# Fitting an antibody to a loop of KhpA

An arginine sits in a short, glycine-flanked loop between helices of the bacterial RNA-binding protein KhpA. What should an antibody Fv offer it and its neighbours? All structures and binding effects here are computed, not measured.

Target: MTPPRKPTCQTPTTRNSPDPIGEWSVKELVEYIAKLLVDSPDEVSVGEGLVGRTTIIELSVAPDDLGQVIGRQGRTARALRTVLAAAAARENGKAVLEIVE

Starting Fv: VH: QVQLQQPGAELVQPGTSVRLSCKASGYRFNSYYMHWVKQRPGQGLEWIGEIAVYNDVINYNEKFKTKATLTVDKSSSTAYMQLSSLTSEDSAVYYCTRDDLYTGGLEYWGQGTLVTVSA VL: DIQMTQSPASLSASVGETVTITCRASGNIGDRLAWYQQKQGKSPQLLVYNADNLADGVPSRFSGSESGTQYSLKINSLQPEDFGSYYCQHLGDDSYTFGSGTKLELK

Numbering is sequential along each chain. Antibody residues are marked VH or VL; unmarked residues, including that arginine, Arg72, are KhpA's. Each candidate is compared with its parent, the best design so far.

## 1. VH Tyr54 and Gly104

Does VH Y54D/G104A improve binding, or is it a liability? VH Tyr54, in CDR-H2, rests against Gly67 and Gln68, while VH Gly104, in CDR-H3, grazes Gln73.

It is a predicted liability, with no reliable pose. Trading a ring for a small acid may sacrifice packing, though either replacement could be responsible.

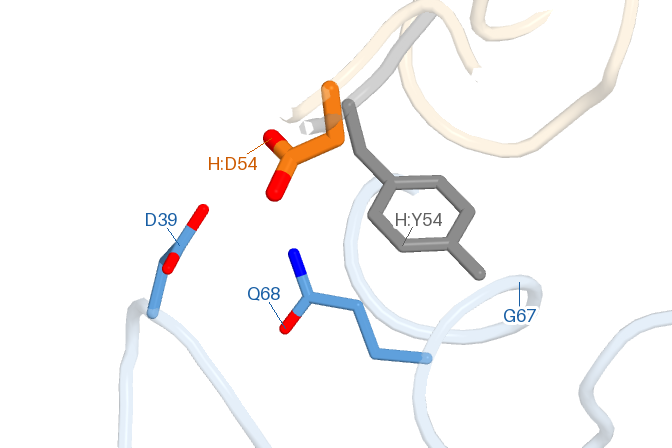
VH Y54D overlaid on the parent's pose near Asp39, Gly67 and Gln68, with the old side chain gray, the new orange and the target blue. Only one of the repeated predictions is pictured each time, with dashes for its possible hydrogen bonds; only those that persist from model to model count as bonds in the text.

## 2. VH Asn59 and Thr103, VL Leu91

How should VH N59D/T103I with VL L91Q rank? VH Asn59 brushes Arg72, VH Thr103 brushes Gln73, and the backbone of VL Leu91, in CDR-L3, hydrogen-bonds to Gln73.

Below the parent, by prediction. The complex is too uncertain to show why.

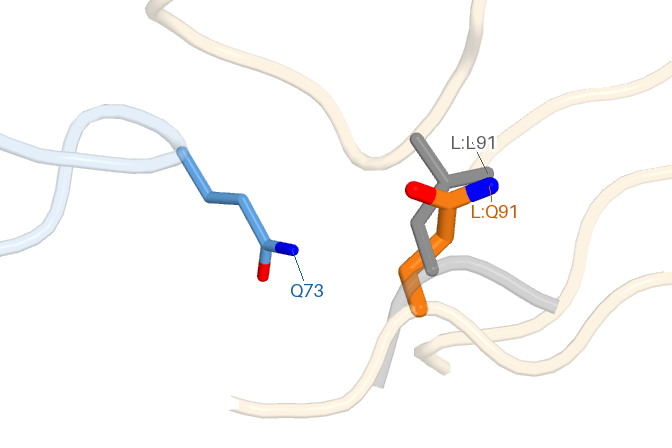
VL L91Q beside Gln73.

## 3. VL Leu91 and Asp94

How would binding shift with VL L91R/D94E? The leucine makes that backbone bond to Gln73, and VL Asp94 just reaches Arg72.

It would likely weaken, and no dependable pose emerges. Lengthening an acid seems milder than giving the leucine's place to a charge, but this pair cannot separate the two.

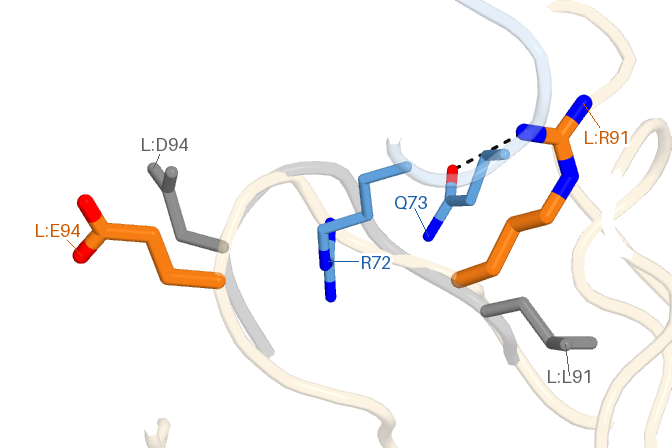
VL L91R/D94E with Arg72 and Gln73.

## 4. VH Asn59 and VL Gly92

Does VH N59Y with VL G92R help or hurt? VH Asn59 lies at the edge of Arg72, and the VL Gly92 backbone hydrogen-bonds to Arg72 and Gln73.

Neither; the prediction is about neutral, so the parent stays. VH Tyr59 packs against Arg72, but VL Arg92 keeps no lasting contact. VL Arg32 gains a hydrogen bond to Gln73, and VL Asp94 forms salt bridges with Arg72 and Arg75 as VL Asp93 loses its bridge to Arg75. Gains and losses may cancel.

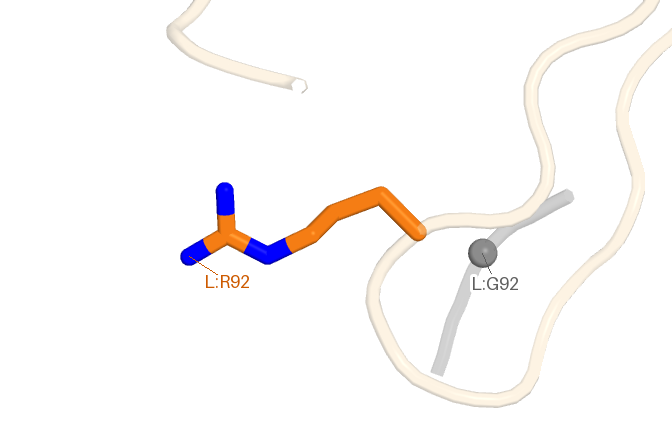
VL G92R, with no target residue near enough to draw.

## 5. VL Leu91

Where should VL L91R rank alone? Again, the leucine's link to Gln73 runs through its backbone.

Below the parent in predicted binding, with the pose unresolved. This replacement is thus enough to do harm. Perhaps the leucine helps shape CDR-L3 in a way a long, charged side chain cannot.

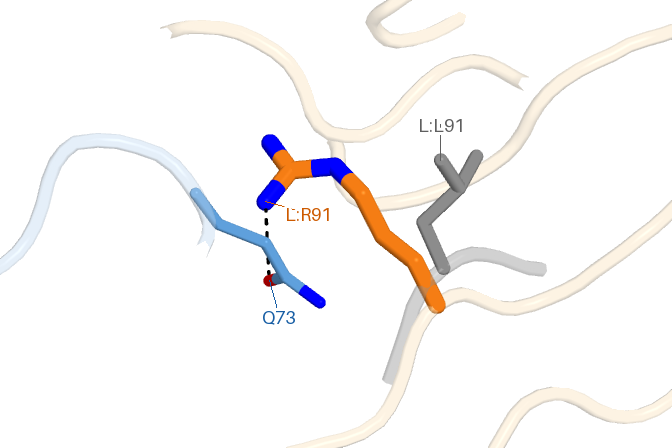
VL L91R beside Gln73.

## 6. VH Tyr54 and Tyr102

What would VH Y54T/Y102L do to binding? VH Tyr54 covers Gly67 and Gln68, and VH Tyr102 leans on Ile70.

Binding would likely weaken, and the model cannot place the Fv with confidence. Smaller side chains plausibly cover the helix less well, though neither is tested alone.

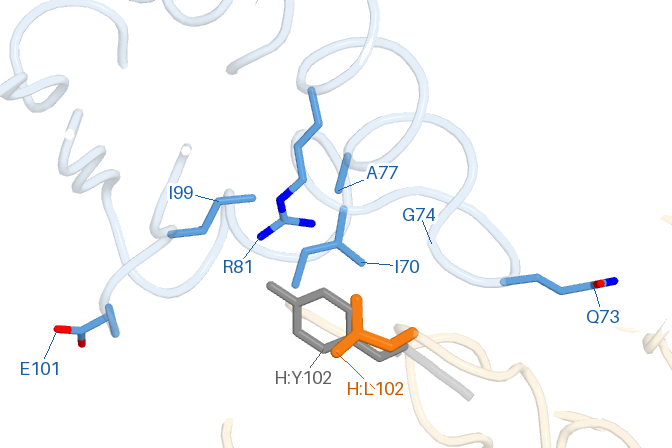
VH Y102L with Ile70, Gln73, Gly74 and surrounding residues.

## 7. VH Ser31 and VL Leu91

Is VH S31G with VL L91F an improvement or a liability? VH Ser31, in CDR-H1, hydrogen-bonds to the backbone of Pro63 and Asp64, while VL Leu91 bonds to Gln73.

A predicted liability, without a trustworthy pose. Glycine has no hydroxyl to offer, and phenylalanine may crowd CDR-L3; either could matter.

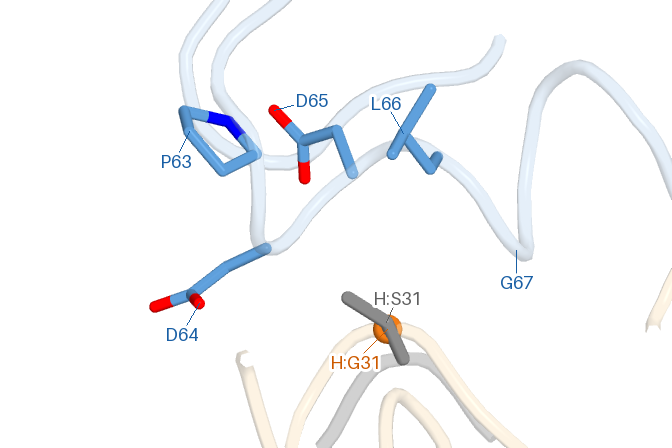
VH S31G beside the stretch from Pro63 to Gly67.

## 8. VL Leu91

How should VL L91Y rank by itself? Tyrosine could in principle keep the leucine's backbone bond to Gln73.

It is predicted to fall below the parent, again with uncertain placement. Every candidate carrying glutamine, arginine, phenylalanine or tyrosine here has fared worse, suggesting that leucine's shape and hydrophobicity support the loop.

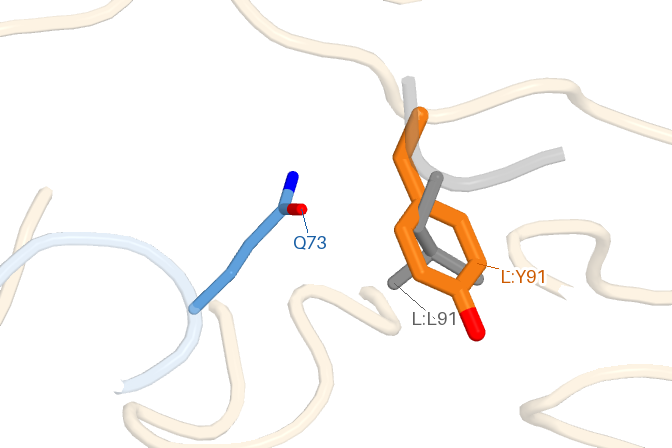
VL L91Y beside Gln73.

## 9. VH Ser31 and Glu50, VL Arg32

How would binding respond to VH S31N/E50D with VL R32K? VH Ser31 bonds to the Pro63 and Asp64 backbone. VH Glu50, in CDR-H2, packs against Arg72 and forms a salt bridge with it. VL Arg32, in CDR-L1, sits near the like-charged Arg75.

It would probably strengthen greatly, and this becomes the parent. VH Asn31 hydrogen-bonds to the backbone of Pro63, Leu66 and Gly67 and packs against Asp64, Leu66 and Gly67, while VH Asn30 gains a bond to the Asp64 backbone. VH Asp50 keeps the salt bridge, and VL Lys32 lies near another positive charge, Arg78. VH Tyr33 and VL Gly92 lose their hydrogen bonds to Arg72, and VH Leu101 leaves Gly67.

An amide both donates and accepts hydrogen bonds, which may suit this exposed backbone, but the credit belongs to the set.

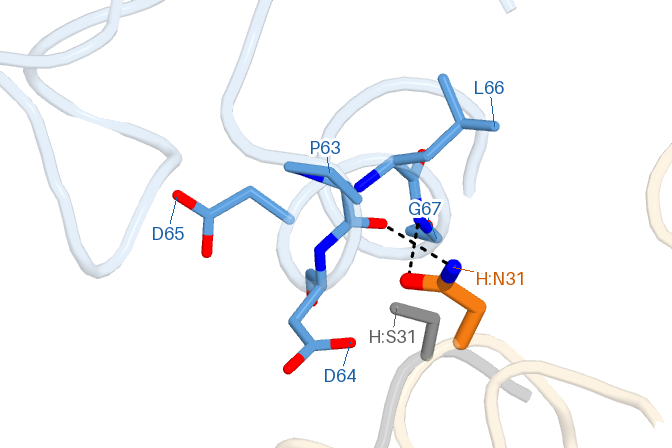
VH S31N beside the stretch from Pro63 to Gly67.

## 10. VH Ala52

Does VH A52F help or hurt? This CDR-H2 alanine makes no consistent contact with KhpA.

It improves predicted binding and is carried forward. VH Phe52 packs against Gly67 and Gln68. VH Tyr54 gives up Gly67, packs on Asp39, and hydrogen-bonds to Asp65 and the Asp39 backbone. Glycine leaves a helix surface open, so the new ring probably fills that space while redirecting the tyrosine.

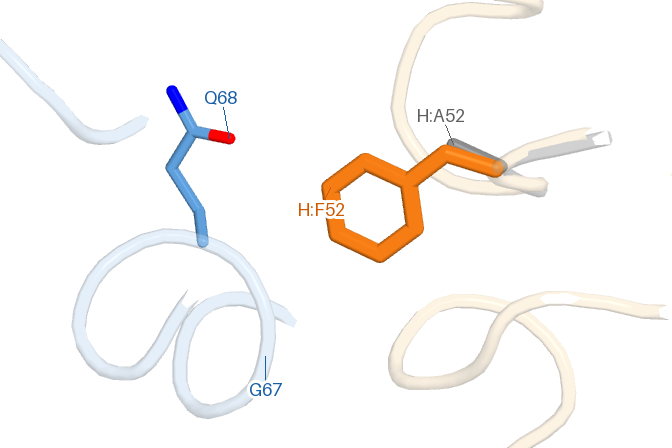
VH A52F with Gly67 and Gln68.

## 11. VH Asp50

Where does VH D50Q belong in the ranking? The aspartate forms a salt bridge with Arg72.

Far below the parent, by prediction. VH Gln50 holds no stable contact, and the Fv binds in a different modelled pose. A neutral amide cannot balance arginine's charge, so the bridge appears to anchor the complex.

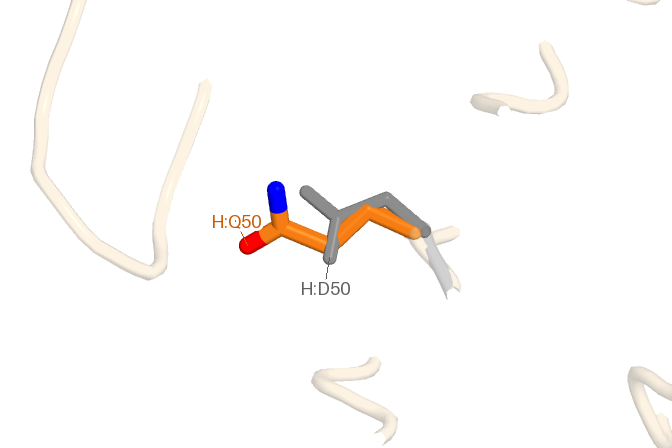
VH D50Q with the parent overlaid on the new pose and no target residue near enough to draw.

## 12. VH Val57

How would VH V57N shift binding? The valine, in CDR-H2, has no persistent target contact.

It would probably not shift, and the parent stays. The asparagine makes no steady contact either, presumably leaving its polarity without a partner.

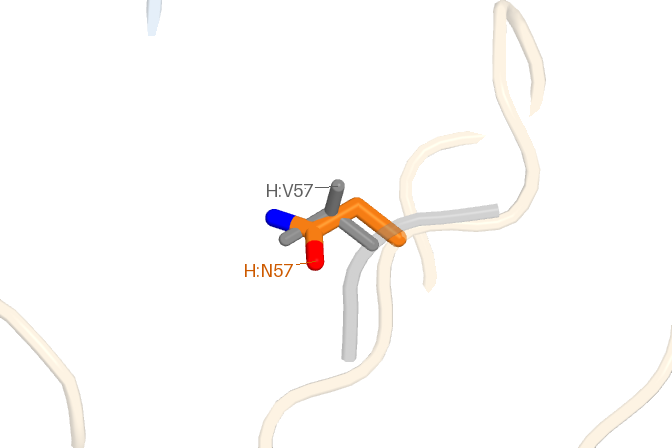
VH V57N, with no target residue within drawing range.

## 13. VH Tyr33 and Asp50, VL Tyr96

Is VH Y33D/D50P with VL Y96D a benefit or a liability? VH Tyr33 packs against Arg72, VH Asp50 pairs with its charge, and VL Tyr96 hydrogen-bonds to Gln73.

A severe predicted liability, with no credible pose. Proline removes the anchoring acid and may distort the backbone, while both rings disappear. Adding acids nearby does not appear to compensate.

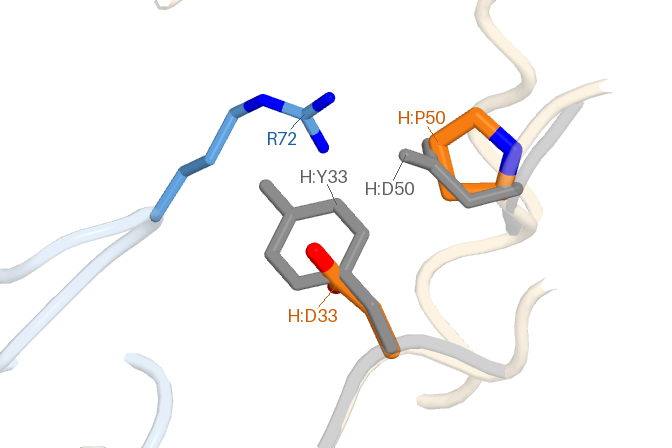
VH Y33D/D50P overlaid on the parent's pose beside Arg72.

## 14. VH Asp50 and Tyr102

How should VH D50E/Y102L rank? The aspartate bridges to Arg72, and the tyrosine packs against Ile70.

Below the parent in predicted binding. Yet VH Glu50 keeps the bridge and packs on Arg72, VH Leu102 still meets Ile70, VH Leu101 reaches Gly71, and VL Gly92 regains its backbone bond to Arg72. These contacts do not explain the decline.

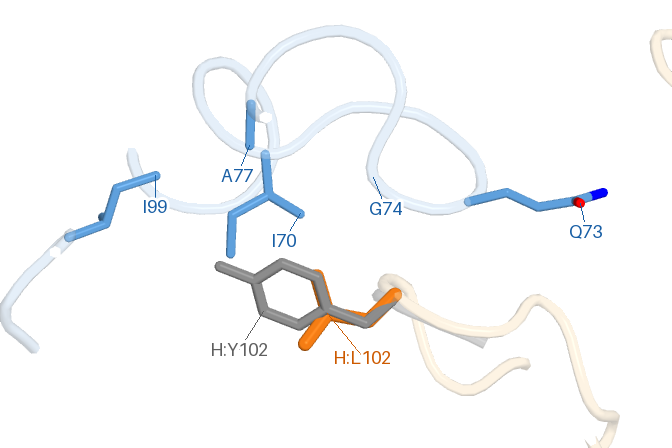
VH Y102L with Ile70, Gln73, Gly74, Ala77 and Ile99.

## 15. VH Arg28 and Leu101

What would VH R28Y/L101S do to binding? VH Arg28, in CDR-H1, packs on Pro63 and forms a salt bridge with Asp64. VH Leu101, in CDR-H3, packs on Ile70 and bonds backbone to backbone with Gln73 and Gly74.

It would likely weaken sharply, and the pose becomes unreliable. Losing a charge pair and a hydrophobic contact together could account for this, in unknown proportions.

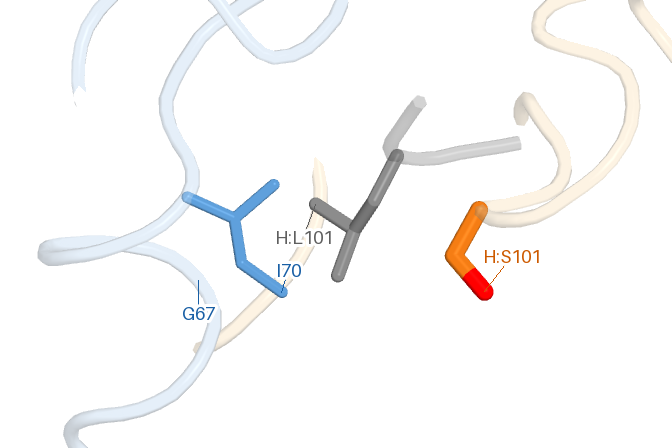
VH L101S overlaid on the parent's pose near Gly67 and Ile70.

## 16. VH Leu101 and VL Asp93

Does VH L101I with VL D93K help or hurt? VH Leu101 meets Ile70 and the Gln73 and Gly74 backbone. VL Asp93 packs on Arg75 and makes backbone hydrogen bonds with Arg72 and Arg75.

It improves predicted binding and is kept. VH Ile101 retains the leucine's contacts and adds Gly71, while VH Tyr102 gains a backbone bond with Gly74. VL Lys93 still packs on Arg75 and bonds to Arg72, but the bond to Arg75 goes, as does VL Tyr96's to Gln73. Isoleucine's branching may seat CDR-H3 more snugly, though neither replacement is isolated.

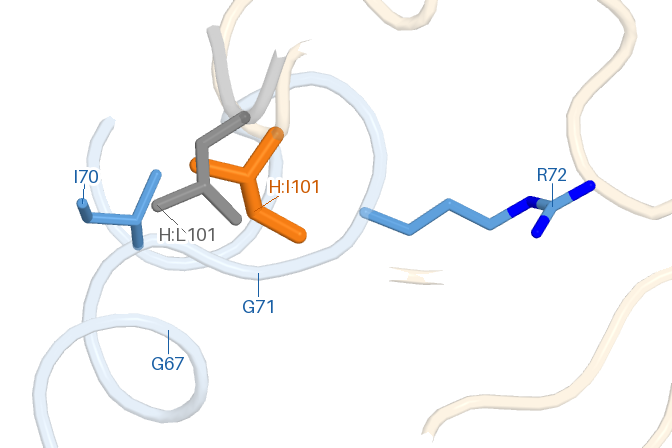
VH L101I with Gly67, Ile70, Gly71 and Arg72.

## What KhpA asks of a binder

The best design carries VH S31N/E50D/A52F/L101I and VL R32K/D93K. Its modelled interface is confident, and its predicted binding is far better than the starting Fv's.

Final Fv: VH: QVQLQQPGAELVQPGTSVRLSCKASGYRFNNYYMHWVKQRPGQGLEWIGDIFVYNDVINYNEKFKTKATLTVDKSSSTAYMQLSSLTSEDSAVYYCTRDDIYTGGLEYWGQGTLVTVSA VL: DIQMTQSPASLSASVGETVTITCRASGNIGDKLAWYQQKQGKSPQLLVYNADNLADGVPSRFSGSESGTQYSLKINSLQPEDFGSYYCQHLGKDSYTFGSGTKLELK

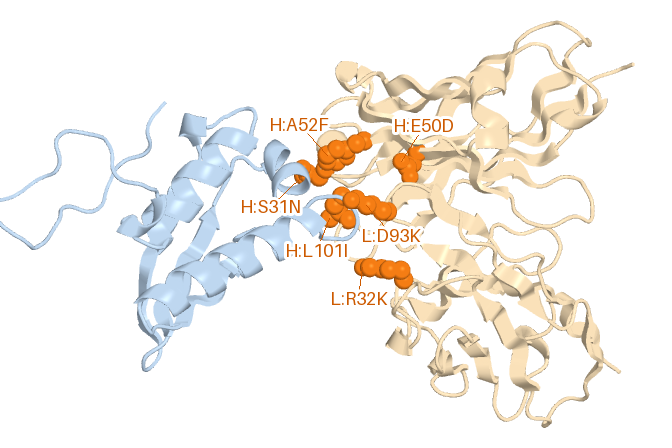
The final complex, with KhpA pale blue, the Fv pale orange and side chains that differ from the start as orange spheres.

The predictions favor an acid at VH position 50, aspartate in the best design, to hold Arg72 beside VH Tyr33. Along the helix they favor an aromatic ring at VH position 52, over Gly67 and Gln68, with VH Tyr54 reaching Asp39 and Asp65. With evidence only from combined replacements, they also favor VH Arg28 against Asp64, VH Asn31 against exposed backbone, and hydrophobic VH Ile101 and Tyr102 against Ile70.

The target's loop is held largely through backbone hydrogen bonds from CDR-H3 and CDR-L3, where leucine remains the preferred residue at VL position 91. The predictions argue against putting arginine or a ring there, against stripping side-chain bulk from the helix contacts, and especially against neutralizing the acid that meets Arg72.